# Reading a nanobody interface on the PUA domain of an archaeal tRNA-guanine transglycosylase

The nanobody in this story covers a patch of mixed character: greasy side chains, a lysine among them, a pair of threonines, and an acidic loop at the edge. The patch belongs to the PUA domain of tRNA-guanine(15) transglycosylase from *Korarchaeum cryptofilum*. Structures and outcomes alike are computed, not measured: each effect reported here rests on how a structure prediction model scored the interface.

Target sequence: KGRVVVKGLFSDTVARGTTVFVKFVKEADPSIRPKSEVIVVNESDELLATGKAVLSGVEYHQYHPDHPFIIIRRHV

Starting nanobody sequence: QVQLQESGGGLVQAGGSLRLSCAASGSTSNILDYGWYRQAPGKQRELLASIDIGGYTEYADSVKDRFTISRDNAKNTVYLQINSLKPEDTAVYYCNSFVLIDRDYAKTYWGQGTQVTVSS

In silico complex, binder last:
């Protein structure tokens, strides 16, 4: 199951349903593939949202910081 | 619609210090953070420091004991204090801002850069 950790600064923004941009990401499971479902958590491993990846977990950090990574489907 | 203007660069002898400024204007209310970068000729642009809207800072390991980022929210200005300068610090220094336009769109804005030249 794919897991994405967002930086604490951006946790509230993501919890409100905002797209997870590359800049927001602290780490991501390398097994994530485009179109896969992922869970999005904060640095304390608390669930913020679920969504769909648009990049892989190994390549996302090579994209521009303002590029979308996870499109949110449900959020807290 | 954010404009960024760097200033404070110049020629300085090794061991010296400079304070770089980055003034933001335009639609600044949705800026989520600022970053300072540098690029020497023939090299990739590198991130040096960032500061977010809550005041939290991060630094590249290579500069964390010599550079300090700070901001003045009232003036929409971010600063980079660069101390103990070495010839290797010679580069064009850029600031950028990360702006959330709406929930699905963000954009990074860059300044024009300010030259820092460190002579031995």
């Amino acid at each position: 199951k794919g897991r994405v950790v967002v930086k604490g600064l951006f946790s509230d923004t993501v919890a409100r349903g905002t797209t997870v941009f590359v800049k927001f990401v602290k780490e991501a499971d390398p097994s994530i593939r485009p179109k896969s479902e992922v869970i999005v958590v904060n640095e304390s491993d608390e669930l913020l949202a679920t969504g769909k990846a648009v990049l892989s977990g190994v390549e996302y950090h090579q994209y521009h910081p303002d590029h979308p990574f996870i499109i949110i489907r449900r959020h807290v | 619609q954010v404009q960024l203007q760097e200033s404070g660069g110049g020629l300085v002898q090794a061991g010296g210090s400079l304070r770089l400024s980055c003034a933001a204007s335009g639609s600044t209310s949705n800026i989520l953070d600022y970053g300072w970068y540098r690029q020497a000729p023939g090299k990739q642009r590198e991130l040096l420091a960032s500061i977010d809207i809550g005041g939290y800072t991060e630094y590249a390991d290579s500069v964390k004991d010599r550079f300090t980022i700070s901001r003045d929210n009232a003036k929409n200005t971010v600063y980079l204090q660069i101390n103990s300068l070495k010839p290797e610090d010679t580069a064009v220094y850029y600031c950028n801002s990360f702006v959330l336009i709406d929930r699905d769109y963000a954009k990074t804005y860059w300044g024009q850069g300010t030259q820092v030249t460190v002579s031995s």

Numbering simply runs along each chain. On the target, the greasy part is L9, F10, F21 and F24, with K23 beside them, T18 and T19 close by, and D66 at the edge. In the starting model, the binder's L32 (CDR1) lay against F10 and F24, while its D33 paired with K23 in a salt bridge. D52 (CDR2) sat on L9. CDR3 did the most: F98 covered F21, K23, F24 and D66; L100 rested on T18 and F21; R103 and D104 bonded to T19; A106 touched F21; and the backbone of T108 hydrogen-bonded to D66.

Each candidate put its swaps on the best design so far, the parent, and replaced it only by coming out ahead.

1. The first candidate combined D to I at position 52, D to L at position 104 and K to R at position 107. The modelled interface deteriorated sharply, so the parent stayed. D52 had packed on target L9, D104 had hydrogen-bonded to T19, and K107 had only grazed D66; the new model held no dependable pose. Losing the polar group at 104 may have hurt, but the three swaps cannot be separated.

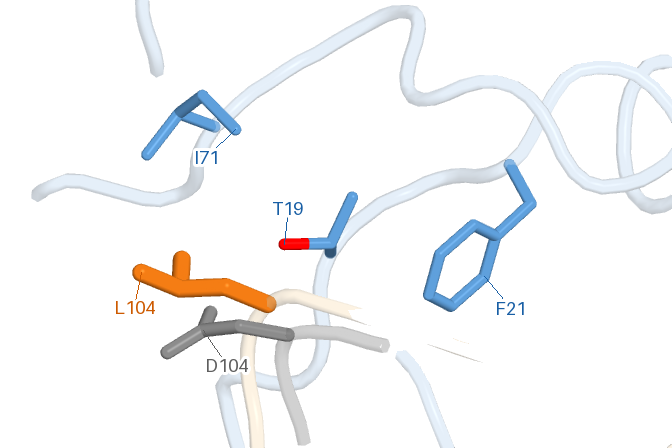
D to L at position 104, near target residues T19, F21 and I71, with the old side chain in gray, the new one in orange and the target in blue. Each close-up shows one of several predicted models, with close polar atoms joined by dashes; the text counts only contacts that most of the models share.

2. Next came L to S at position 32 with F to I at position 98. This candidate fell far behind in the prediction, and the parent was kept. L32 had covered F10 and F24, and F98 had spread over F21, K23, F24 and D66. No reliable placement survived. Both swaps shrank greasy side chains facing a greasy surface, a likely reason, though either could be the main culprit.

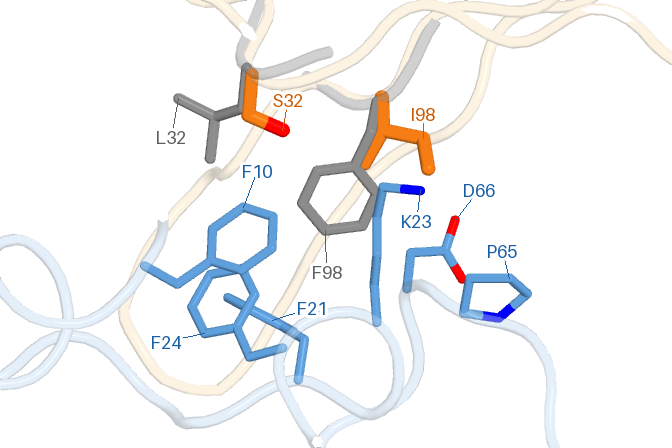
L to S at position 32 and F to I at position 98, laid onto the earlier pose near F10, F21, K23, F24, P65 and D66.

3. A single swap followed, D to Y at position 104. It came out level with the parent, which therefore stayed. The hydrogen bond from D104 to T19 disappeared, and Y104 made only light contact with T19, F21 and P68. Perhaps the ring's slight new contacts offset the lost bond.

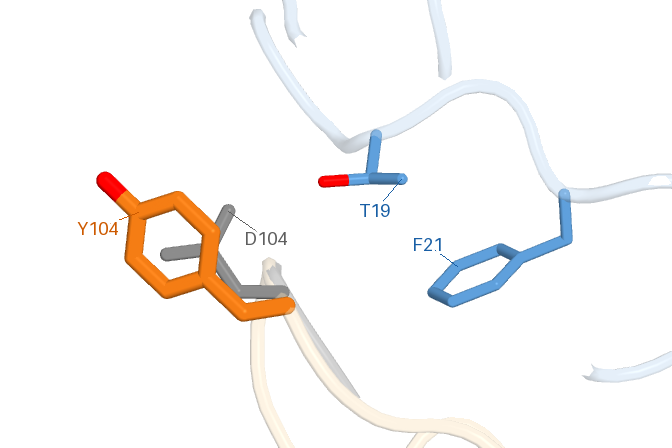
D to Y at position 104, beside target residues T19 and F21.

4. This candidate paired D to F at position 52 with A to Y at position 106. It was predicted to weaken binding greatly, and the parent held its place. D52 had packed on L9 and the small A106 on F21; afterwards the binder had no trustworthy position on the target. Two bulky rings may have been too large for the space, but the pair leaves open which one mattered.

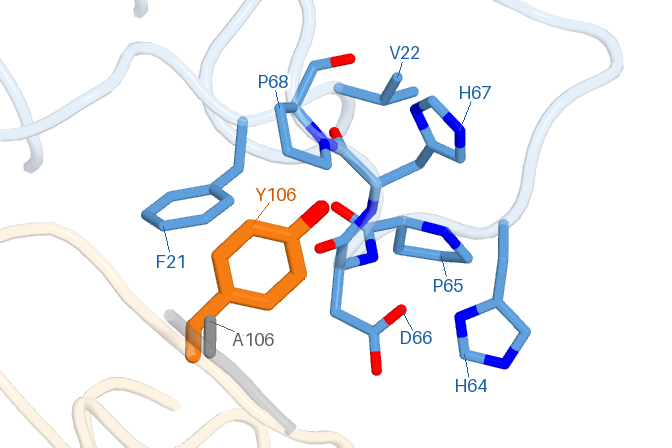
A to Y at position 106, laid onto the earlier pose near F21, V22, H64, P65, D66, H67 and P68.

5. Here Y to R at position 56 joined R to K at position 103. The modelled interface improved, and this candidate became the new parent. Y56 had made no steady contact, and R56 now brushed G8. K103 kept the packing on T18 and the backbone pairing with T19 that R103 had made, and added another backbone hydrogen bond to T19. That extra bond may have helped, but the two swaps' shares are unknown.

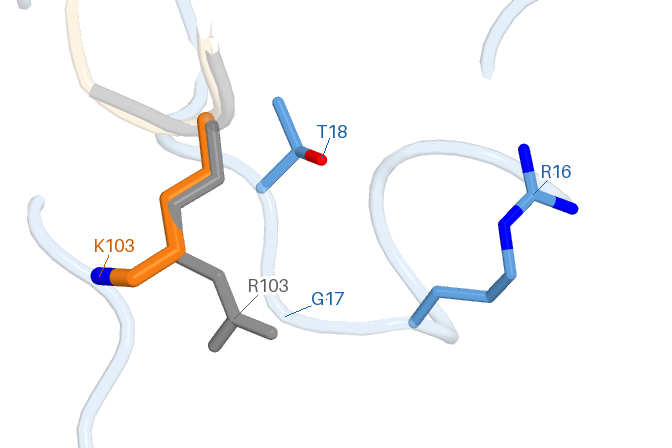
R to K at position 103, against target residues R16, G17 and T18.

6. The swap L to Y at position 100 was tried alone. The candidate came out behind, and the parent stayed. Y100 still packed on T18 and F21, while L32 gained contact with T13 and R56 with D12. Against that, K103 lost its backbone pairing with T19, though not its other backbone bond there, and D104 lost its hydrogen bond to T19. The bulkier side chain may have disturbed the neighboring contacts.

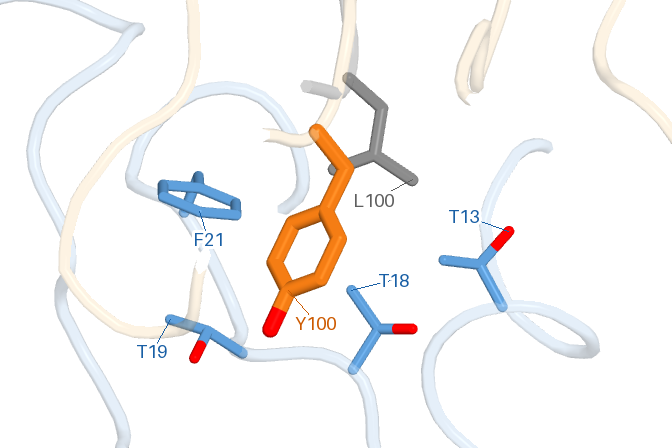
L to Y at position 100, near target residues T13, T18, T19 and F21.

7. At position 103, K was changed to Y. Predicted binding weakened severely, leaving the parent in place. K103 had packed on T18 and held T19 through its backbone; with Y103 the model gave no convincing pose. An aromatic ring is a poor stand-in for a flexible, charged chain, which may be why.

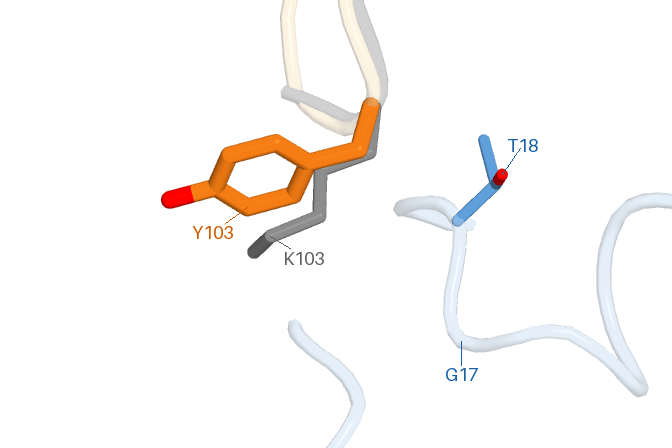
K to Y at position 103, beside target residues G17 and T18.

8. Position 100 came up again, this time as L to H. The candidate landed far behind the parent, which was retained. L100's packing on T18 and F21 had no dependable replacement in the new model. Histidine is more polar than leucine, and so probably a weaker partner for the greasy F21.

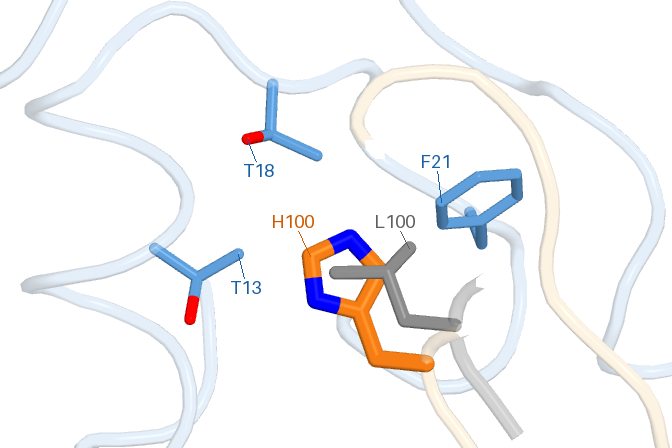
L to H at position 100, near target residues T13, T18 and F21.

9. The next swap was T to P at position 108. The modelled interface deteriorated drastically, and the parent went forward unchanged. The backbone of T108 had hydrogen-bonded to D66, and the new pose could not be trusted. Proline is stiff and has less capacity for backbone hydrogen bonding, a plausible cause.

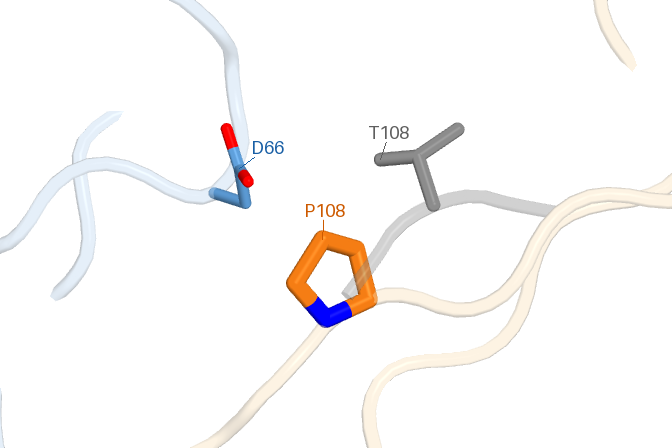
T to P at position 108, facing target residue D66.

10. K to R at position 107 was then tested by itself. The prediction hardly moved, and the parent remained. Both side chains only skimmed D66. Since the swap preserves the positive charge, little change is unsurprising.

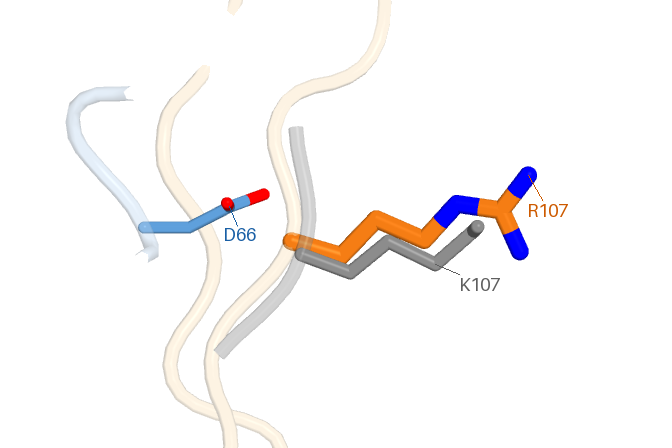
K to R at position 107, near target residue D66.

11. This candidate carried K to I at position 103 and Y to W at position 105. It came out behind, so the parent was kept. I103 moved its packing from T18 to G17 but kept both backbone bonds to T19. W105, like Y105, stayed in light contact with F21. Elsewhere, D104 lost its hydrogen bond to T19, which may account for part of the drop; the pair does not show which swap caused it.

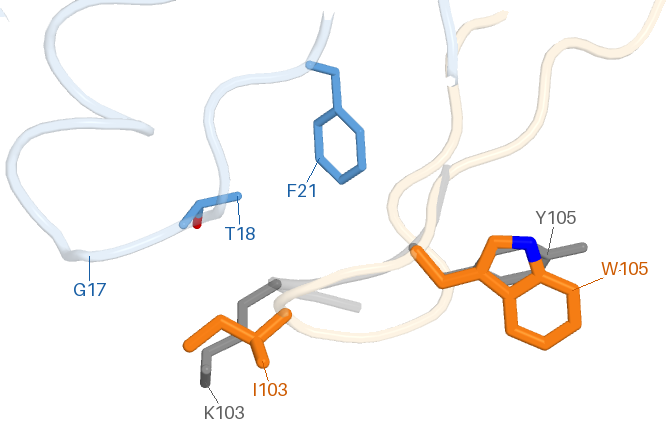
K to I at position 103 and Y to W at position 105, near target residues G17, T18 and F21.

12. Two acidic residues changed together: D to W at position 33 and D to V at position 102. Binding was predicted to weaken greatly, and the parent stood. D33 had formed the salt bridge with K23, while D102 had only grazed F21. No steady pose emerged. Tryptophan cannot replace a charge pair, so losing that bridge is a likely factor, though the second swap clouds the case.

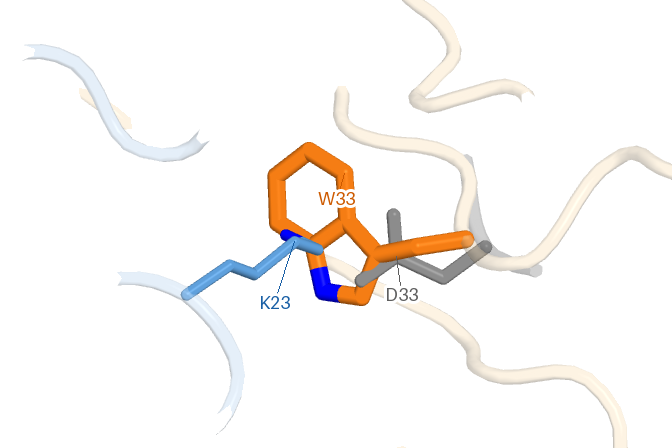
D to W at position 33, laid onto the earlier pose beside target residue K23.

13. Three CDR3 swaps came next: F to W at position 98, Y to I at position 105 and T to H at position 108. The candidate ended far behind, and the parent was retained. F98 had covered F21, K23, F24 and D66, Y105 had lightly met F21, and T108's backbone had bonded to D66. None of this was recovered in a believable pose. The larger ring at 98 may have fitted badly, but the blame cannot be divided.

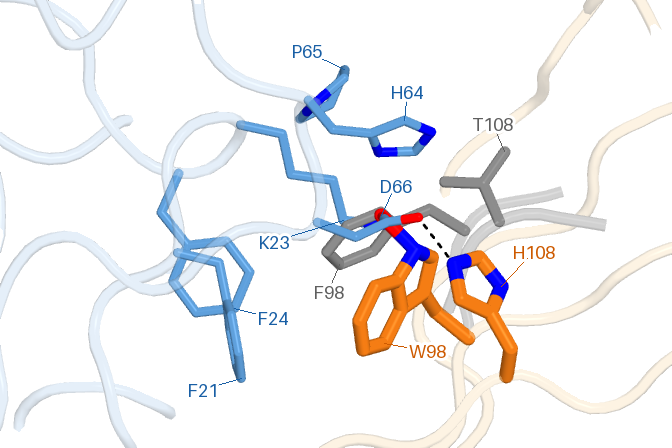
F to W at position 98 and T to H at position 108, near F21, K23, F24, H64, P65 and D66.

14. Another trio followed: L to F at position 32, D to T at position 33 and Y to W at position 105. The modelled interface deteriorated heavily, so the parent carried on. L32 had packed on F10 and F24, D33 had bridged to K23, and Y105 had touched F21 lightly. The model offered no firm pose. Threonine has no charge to pair with K23, a probable contributor among the three.

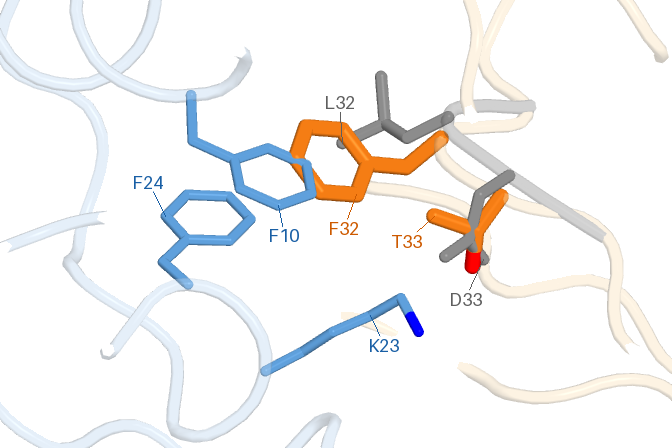
L to F at position 32 and D to T at position 33, laid onto the earlier pose near F10, K23 and F24.

15. Position 100 was then changed from L to G. This candidate was predicted to bind far more weakly, and the parent stayed. Glycine has no side chain with which to replace leucine's packing on T18 and F21, probably the reason no secure pose remained.

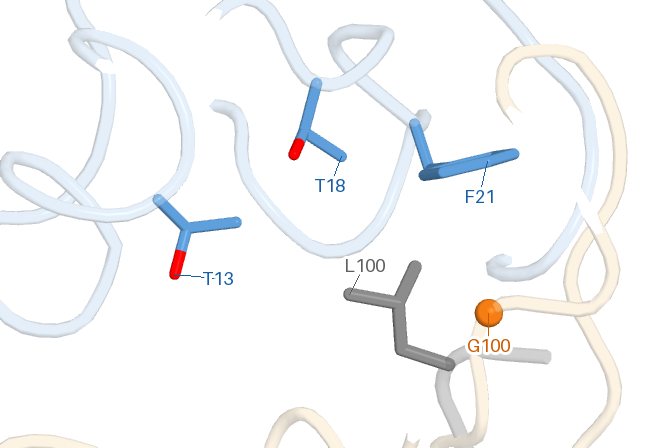
L to G at position 100, near target residues T13, T18 and F21.

16. At position 52, D was swapped for N, alone. The modelled interface improved greatly, and the candidate became the new parent. D52 had packed on L9; N52 kept that packing and added a side-chain hydrogen bond to L9's backbone. That bond, made by a neutral side chain of nearly the same size, plausibly explains the gain.

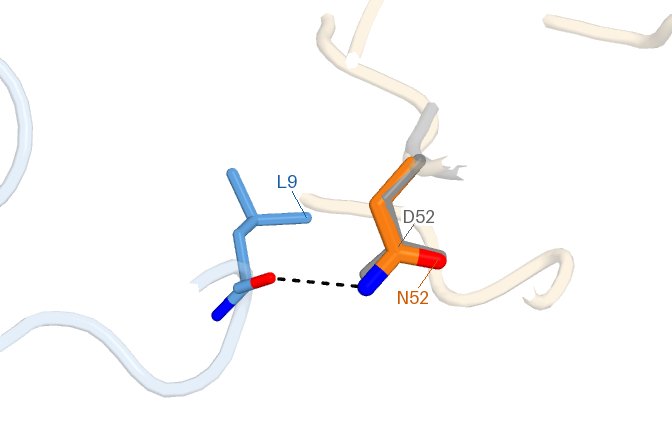
D to N at position 52, with the old binder laid onto the new pose beside target residue L9.

17. The last candidate joined I to L at position 101, D to Y at position 104 and Y to R at position 105. It came out ahead and replaced the parent. L101, like I101, made no steady contact, and R105 still only brushed F21. Y104 gave up the bond to T19 but packed on I71, while L32 gained T13 and K103 lost its backbone pairing with T19. The new greasy contact at I71 may have outweighed those losses, though the trio hides each share.

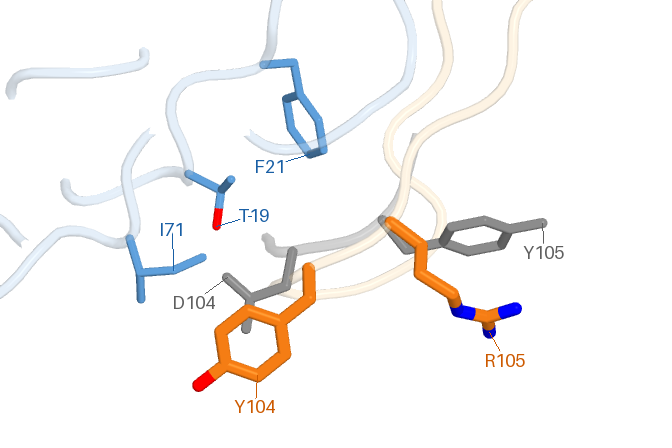
D to Y at position 104 and Y to R at position 105, near target residues T19, F21 and I71.

That candidate is the overall best, predicted to be far stronger than the starting design.

Final nanobody sequence: QVQLQESGGGLVQAGGSLRLSCAASGSTSNILDYGWYRQAPGKQRELLASINIGGRTEYADSVKDRFTISRDNAKNTVYLQINSLKPEDTAVYYCNSFVLLDKYRAKTYWGQGTQVTVSS

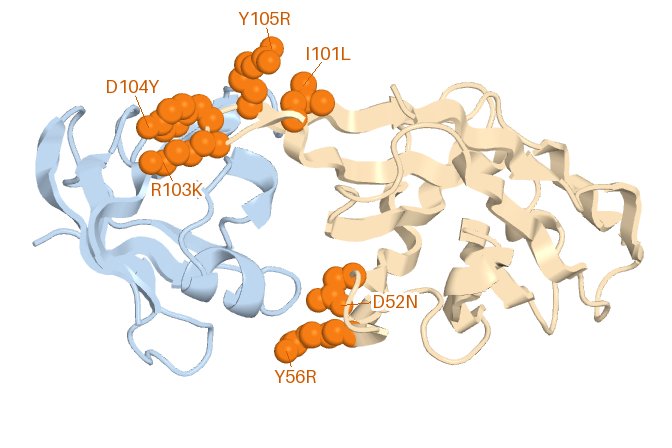
The whole final complex, with the target in pale blue, the binder in pale orange and the side chains that differ from the start as orange spheres.

What does this target want from a binder? The predictions favor a greasy core in CDR3. Leucine at 100 has the firmest support: Y, H and G each lost when tried alone. Phenylalanine at 98 and leucine at 32 look right for the surface around F21 and F24, but their replacements were tested only in company. The same doubt applies to keeping alanine at 106, where the bulky Y failed alongside another swap.

Polar needs are specific. Position 52 favors asparagine, which can both pack on L9 and bond to its backbone. Position 33 appears to need an acid for K23. Lysine suits 103, where Y failed alone and I lost in a pair. At 108, threonine holds D66, and proline is best avoided. Position 104 is more flexible: Y matched D alone, then reached I71 within a winning trio. Position 107 accepts either K or R.

One loose end is the binder's E58, which packs on L9 but sits near the target's E43, a like charge that no candidate addressed.